A minibinder for an Activator of Hsp90 ATPase homologue domain

The target was the Activator of Hsp90 ATPase homologue 1/2-like C-terminal domain-containing protein from Bdellovibrionota.

Target sequence: MEPIKSGSKQSATHKGSTPHSKLLVIDRQYDVPVEKLFAAFSSPEALKQWWWPEGIYTDHVEWEFRNGGRYYINMKGYEQGGGGMAGSIEEVVENERIVMTDQFANERGQPISAKEANMPGEWPEKGYITFEFESHGKERSGFTLSQEGIPNELQAECIQGWSQSFDKLQNYLKGSTSQH

Starting binder: ERYGFSEKEIKEVKEFFAKHPEVLEEFLERFGLTEEEFEEMINSPNSPDYGKWIIFSIIKKNQ

Predicted starting complex, target first:
Amino acid sequence: MEPIKSGSKQSATHKGSTPHSKLLVIDRQYDVPVEKLFAAFSSPEALKQWWWPEGIYTDHVEWEFRNGGRYYINMKGYEQGGGGMAGSIEEVVENERIVMTDQFANERGQPISAKEANMPGEWPEKGYITFEFESHGKERSGFTLSQEGIPNELQAECIQGWSQSFDKLQNYLKGSTSQH
Amino acid sequence: ERYGFSEKEIKEVKEFFAKHPEVLEEFLERFGLTEEEFEEMINSPNSPDYGKWIIFSIIKKNQ
Repeated sequence: MEPIKSGSKQSATHKGSTPHSKLLVIDRQYDVPVEKLFAAFSSPEALKQWWWPEGIYTDHVEWEFRNGGRYYINMKGYEQGGGGMAGSIEEVVENERIVMTDQFANERGQPISAKEANMPGEWPEKGYITFEFESHGKERSGFTLSQEGIPNELQAECIQGWSQSFDKLQNYLKGSTSQH
Repeated sequence: ERYGFSEKEIKEVKEFFAKHPEVLEEFLERFGLTEEEFEEMINSPNSPDYGKWIIFSIIKKNQ
């Protein structure tokens, strides 16, 4: 018999749904070349403009944008608060794919468990987010977001949050197509 | 150090759920929480602002 398919490509696609966490999938399209769309993920300055939903922002981004890099994006927008999102960038393939882990973070940017964060629902030790980019010609592109680890009871809020962030991304991309 | 809900935010959340006990009941059932666990959550000094965003998003949807 043939040997097992070794693939060794576990990071390209992460596990699907589990009983407690359906795979979250969102498709978005933009009127920019794929290189410009991907560039919006490659710099802290761009991420500051669009990453968080409406009403929320970041003023501190650590973003080692390479395989094995670390990241932390703080969350601001309330009178009191802190922490944010942190993890590792598992894979970066230019203009094609980003795979990253997804964990809660304290004020110092350190990953903490969902239990430490007092989050309801069944959370994995770390979630996974995959962006898969596609070119649709010189002036159009898009991506598919796949996210593992969001408890079923939070899917609606998470989808709404990403949708707001991706609307901000659309506005960012329109502004950055201005002259310069 | 402390970054959870502010006193003002806690008051706002409690006032909303006092006025809308059916929304609180649905929230507790949805997340498998007791009222005591909910109180601990909103008084926690370690909750990141994502939890606040979730709760205020739920409140907004029910107004």

Every structure and binding outcome here came from computational prediction, and none was measured.

1. Lys8→Arg, Ser44→Asn and Trp53→Gln on the binder took predicted binding below the baseline, the best design so far. Arg8 kept the salt bridge to the target's Glu79, while Asn44 only grazed its Asn118. Trp53, in the binder's fourth helix, had lain against target residues Pro53, Ile56, Glu157 and Gly161; glutamine kept Pro53 and a backbone hydrogen bond to Tyr78. Losing the broad ring was the likeliest cost, though the swaps were not separated.

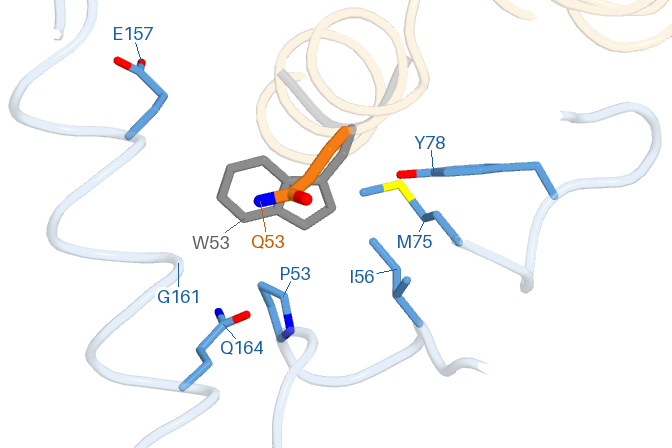
Trp53→Gln beside the target's Pro53, Ile56 and Glu157, with the old side chain gray, the new one orange and target residues blue. These views use one predicted model apiece and draw its polar contacts as dashes; only those that persist from model to model count as bonds in the text.

2. With Gly4→His and Arg30→Tyr, the binder was predicted to grip the target far worse. Gly4, in the opening loop, had brushed the target's Gln80 and Gly81. Arg30, in the second helix, had hydrogen-bonded to the target's Glu153 backbone and paired with Glu157, a salt bridge that tyrosine cannot make. No reliable bound arrangement emerged, so neither swap could be singled out.

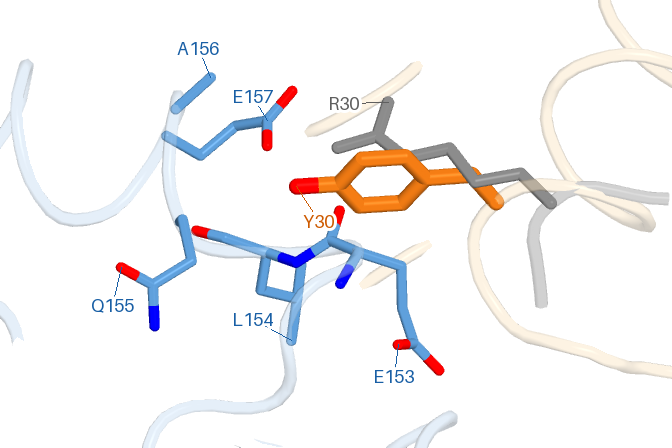
Arg30→Tyr near the target's Glu153 and Glu157, with the variant laid onto the earlier design's pose.

3. For the Asp49→Asn variant, predicted affinity rose. In the fourth helix, aspartate had rested against the target's Met75, Tyr78 and Gly81. Asparagine kept these neighbors and hydrogen-bonded to the Met75 backbone, while its own backbone bonded to Gly82. An amide can donate a hydrogen bond where a carboxylate cannot, which probably helped. This became the baseline.

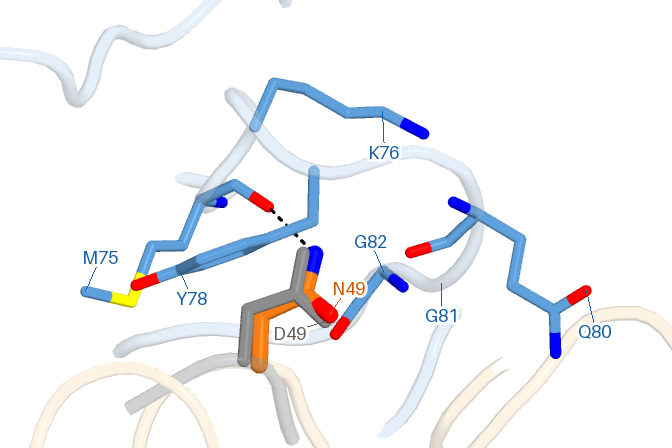
Asp49→Asn among the target's Met75, Tyr78, Gly81 and Gly82.

4. Gly4→Asp on the binder lowered predicted binding. In the baseline, the glycine's backbone had bonded to the target's Gln80. Aspartate gave up that bond and brought a negative charge near the target's Glu107. Repulsion may have contributed, and since histidine had also appeared in a weaker variant, this loop may have favored glycine's small size and flexibility.

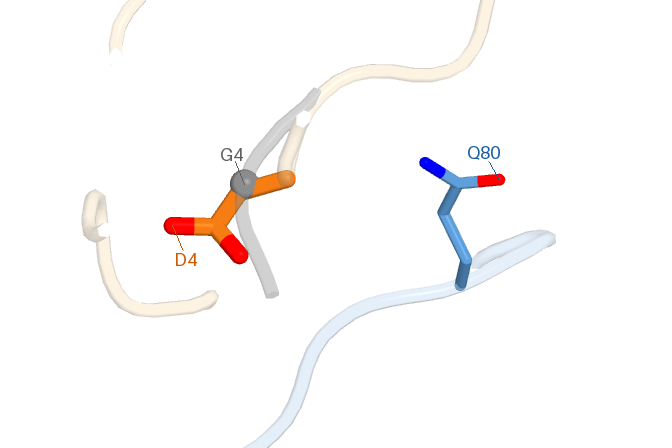
Gly4→Asp beside the target's Gln80.

5. With Lys8→Arg, Asn46→Gln and Tyr50→Met, the modelled grip improved. In the first helix, Lys8 had by now only skimmed the target's Glu79, whereas arginine lay against it and formed a salt bridge. Gln46 remained peripheral. Met50 kept tyrosine's contacts with the target's Met75, Phe104 and Met119 and added Trp52, perhaps because a flexible, nonpolar chain fitted that hydrophobic patch. All three swaps entered the baseline, with the credit undivided.

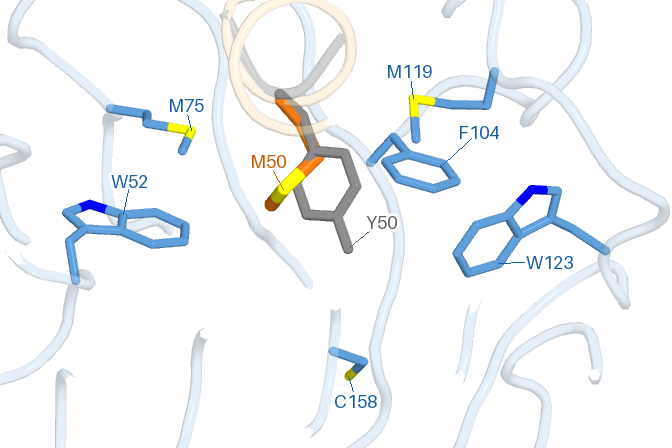
Tyr50→Met among the target's Trp52, Met75, Phe104 and Met119.

6. For the variant with Tyr3→Leu and Pro48→Ser, computed affinity went up. Both loop positions kept their partners: Leu3 still touched the target's Glu107 and bonded through its backbone to Gln80, and Ser48 still met Ala117. Elsewhere, binder Arg30 regained its bond to the Glu153 backbone, lost in the previous step, and binder Ile54 reached Pro120. The local contacts did not explain the gain. Both swaps were carried forward.

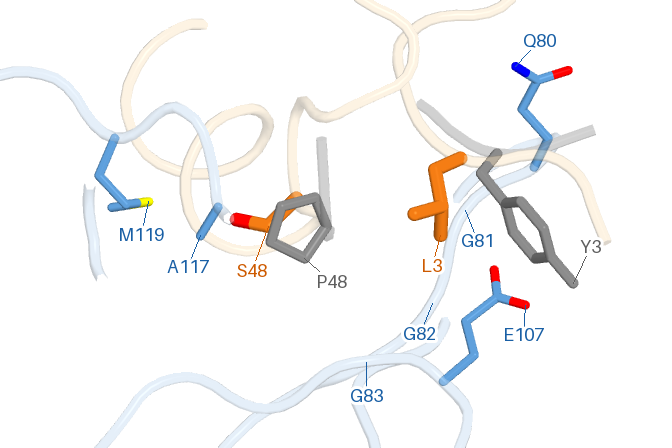
Tyr3→Leu and Pro48→Ser with the target's Gln80, Glu107 and Ala117.

7. Ile54→Tyr on the binder brought predicted binding down. From the fourth helix, isoleucine had nestled against the target's Met119, Pro120 and Leu154. Tyrosine left Pro120 and extended to Trp123, Glu157 and Cys158, while binder Met50 lost touch with Met119. The ring reached farther but apparently disturbed a fit that suited an aliphatic side chain.

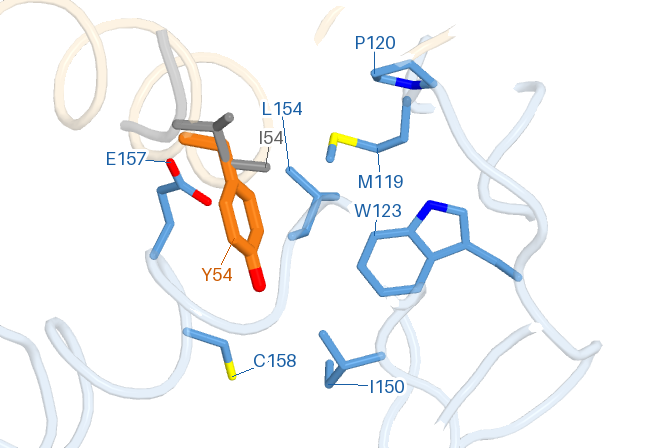
Ile54→Tyr among the target's Met119, Pro120, Trp123 and Leu154.

8. With Ser6→Glu, Phe31→Leu and Asn49→Gln, the binder was expected to hold the target far less well. Position 6 traded its hydrogen bond with the target's Glu79 for one with Gln80, and Leu31 lost phenylalanine's contact with Gly121. The longer amide at 49 bonded to the backbone of Gln80 instead of Met75. Binder residues 2 to 4 also lost their backbone bonds to Gln80 and Gly81, so the damage could have had several sources.

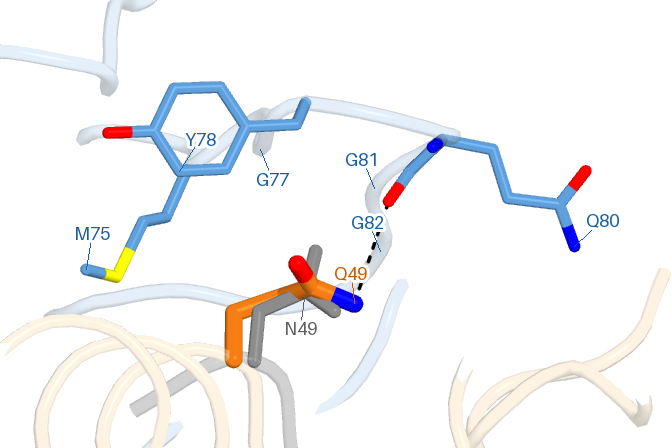
Asn49→Gln near the target's Met75, Tyr78, Gln80 and Gly81.

9. For the Trp53→Ser variant, predicted affinity fell steeply. Tryptophan had spanned the target's Pro53, Ile56, Met75, Glu157 and Gly161, a surface that a small polar side chain could hardly cover, and the binder could no longer be placed with confidence. This lone swap supported the earlier suspicion about glutamine: the large ring seemed to anchor the interface.

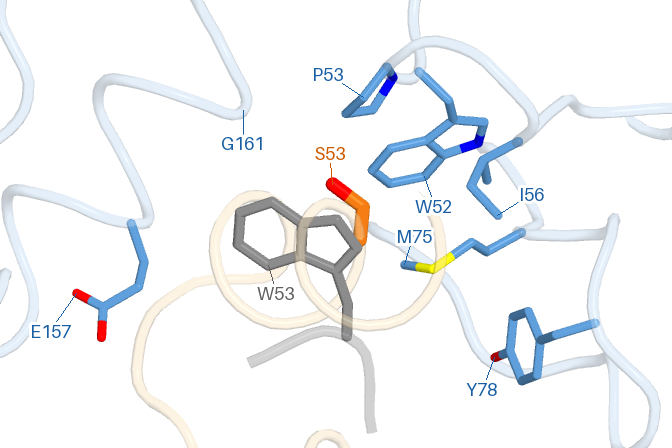
Trp53→Ser facing the target's Pro53, Ile56, Met75, Glu157 and Gly161.

10. Glu9→Arg on the binder reduced predicted binding. This first-helix glutamate had sat near the target's Glu79, so reversing its charge might have looked attractive, but it had also hydrogen-bonded to that residue's backbone. Arginine settled against the target's Tyr78 instead, the binder shifted, and binder residues 2 and 3 lost their backbone bonds. Keeping the loop in place seemingly mattered more than relieving the repulsion.

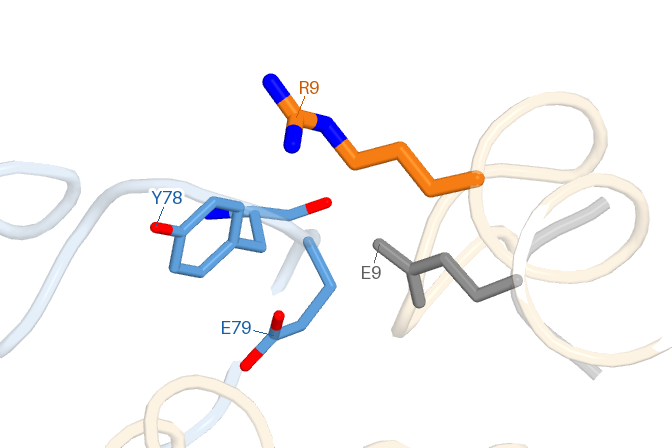
Glu9→Arg beside the target's Tyr78 and Glu79.

11. With Arg2→Glu, Leu3→Ile and Phe31→Asp, the computed grip weakened. Positions 2 and 3 lost their backbone bonds to the target's Gly81 and Gln80. Phe31, in the second helix, had covered the target's Pro120, Gly121, Glu153 and Leu154; aspartate retained Pro120 but put a like charge beside Glu153. That looked a poor match, although the loop swaps may have shared the blame.

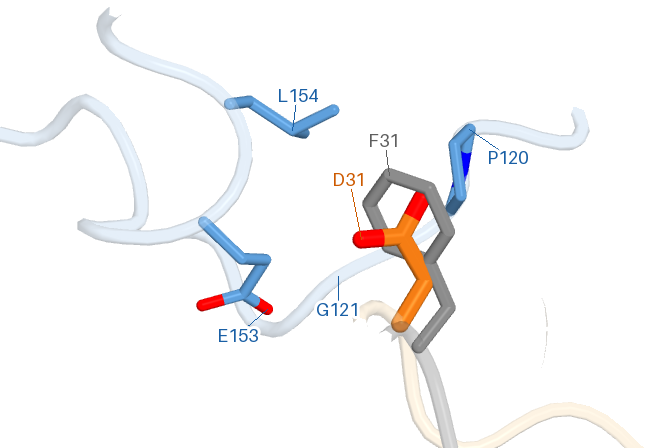
Phe31→Asp near the target's Pro120, Gly121, Glu153 and Leu154.

12. For the variant with Glu40→Lys and Ser48→Glu, modelled affinity dropped. Glu40, in the third helix, had only grazed the target's Asn118, and lysine found no lasting partner. Glu48 stayed against the target's Ala117 and gained a hydrogen bond to the Gly84 backbone. Meanwhile binder Arg2 lost its bond to Gly81 and binder Met50 left Met119, which may have outweighed the gain.

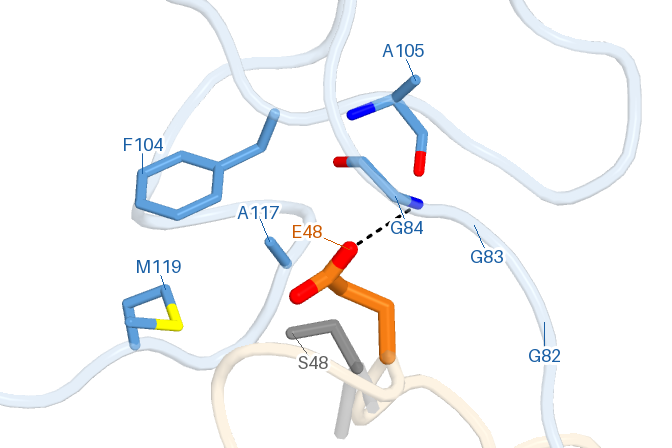
Ser48→Glu near the target's Gly84, Ala117 and Met119.

13. Asn49→Trp and Ile54→Met on the binder left predicted binding about level. Tryptophan gave up the hydrogen bond to the target's Met75 but spread across Trp52, Met75, Gly84 and Phe104, with a backbone bond to Gly82. Met54 kept Leu154 and exchanged Met119 and Pro120 for Glu157. New hydrophobic contact may have offset these losses and others in the binder's opening loop. The baseline stayed unchanged.

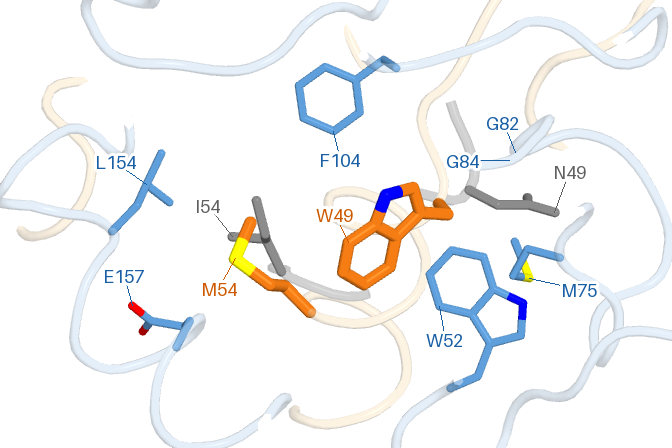
Asn49→Trp and Ile54→Met with the target's Trp52, Met75, Phe104, Leu154 and Glu157.

14. With Arg2→Gly and Glu9→Leu, the binder was predicted to grip less well. Position 2 lost its backbone bond to the target's Gly81. Leu9, like arginine before it, left the target's Glu79 for Tyr78, and again the binder shifted and its opening loop lost bonds to Gln80. The repeat suggested that Glu9 helped position the binder, though Gly2 could also have contributed.

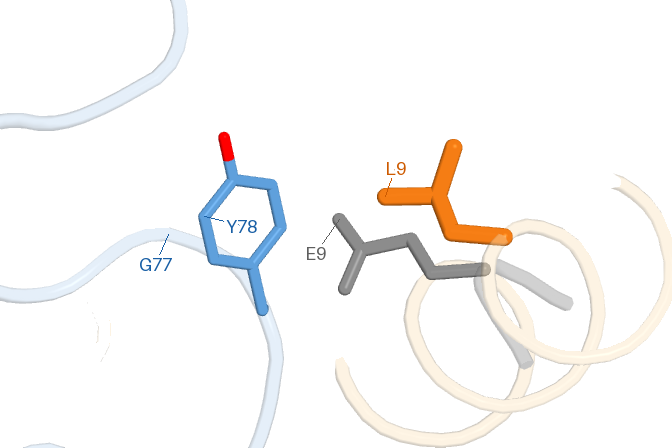
Glu9→Leu near the target's Gly77 and Tyr78, with the old binder laid onto the new pose.

15. For the variant with Arg2→Glu and Met50→Ala, expected affinity stayed about level. This time Glu2 preserved the backbone bond to the target's Gly81, an interaction that needs no particular charge. Ala50 lost the target's Trp52 and Met75 but still touched Phe104 and Met119. Methionine's reach therefore appeared dispensable, at least in this pairing. Neither swap was kept.

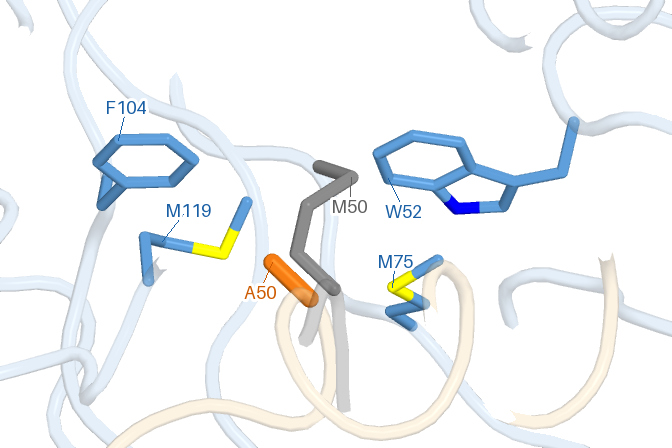
Met50→Ala facing the target's Trp52, Met75, Phe104 and Met119.

16. Arg8→Lys, Gln46→Asn and Asn49→Asp on the binder, all returns to starting residues, sent predicted binding down. Lys8 lost the salt bridge to the target's Glu79, and Asn46 only brushed Asn118, where glutamine had come to rest. Asp49 bonded to the target's Gly82 backbone but no longer to that of Met75. The result agreed with the earlier gain from asparagine, without isolating it.

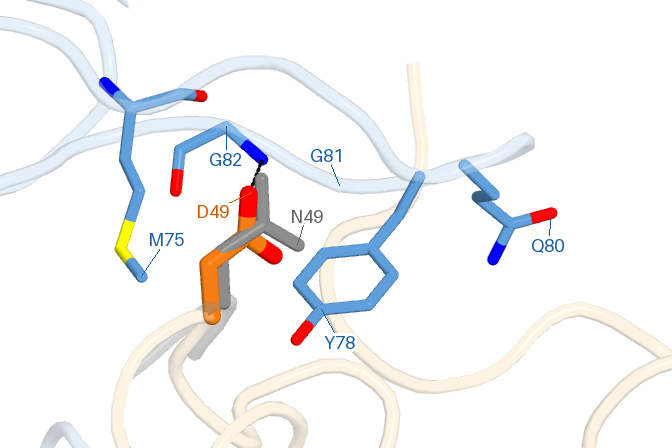
Asn49→Asp among the target's Met75, Tyr78, Gly81 and Gly82.

The best design overall was variant 6, carrying Tyr3→Leu, Lys8→Arg, Asn46→Gln, Pro48→Ser, Asp49→Asn and Tyr50→Met. It was predicted to bind far better than the starting design, with a confidently modelled interface.

Final binder: ERLGFSEREIKEVKEFFAKHPEVLEEFLERFGLTEEEFEEMINSPQSSNMGKWIIFSIIKKNQ

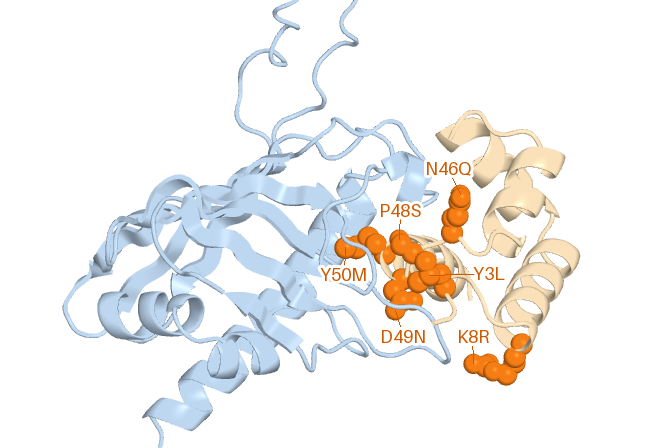
The whole final complex, with the target pale blue, the binder pale orange and side chains that differ from the start as orange spheres.

So what did this target want? The predictions favored a fourth helix with tryptophan at 53, spanning the target's Pro53, Ile56 and Met75, and an aliphatic residue at 54 against Leu154. At 49 they preferred asparagine to aspartate, apparently for its bond to the Met75 backbone, although tryptophan was tolerated alongside Met54. Position 50 accepted nonpolar side chains of quite different sizes. With less direct evidence, they favored keeping Phe31 over the target's Pro120 and Leu154, and Arg30 beside its Glu153 and Glu157.

They also favored an opening loop that held its backbone against the target's Gln80 and Gly81, with glycine at 4 and with Ser6, Arg8 and Glu9 engaging Glu79. The swaps to avoid were smaller polar residues at 53, tyrosine at 54, aspartate at 4 and probably at 31, and replacements for Glu9 that moved the binder. New contacts did not raise predicted affinity when they came at the expense of that loop's backbone bonds.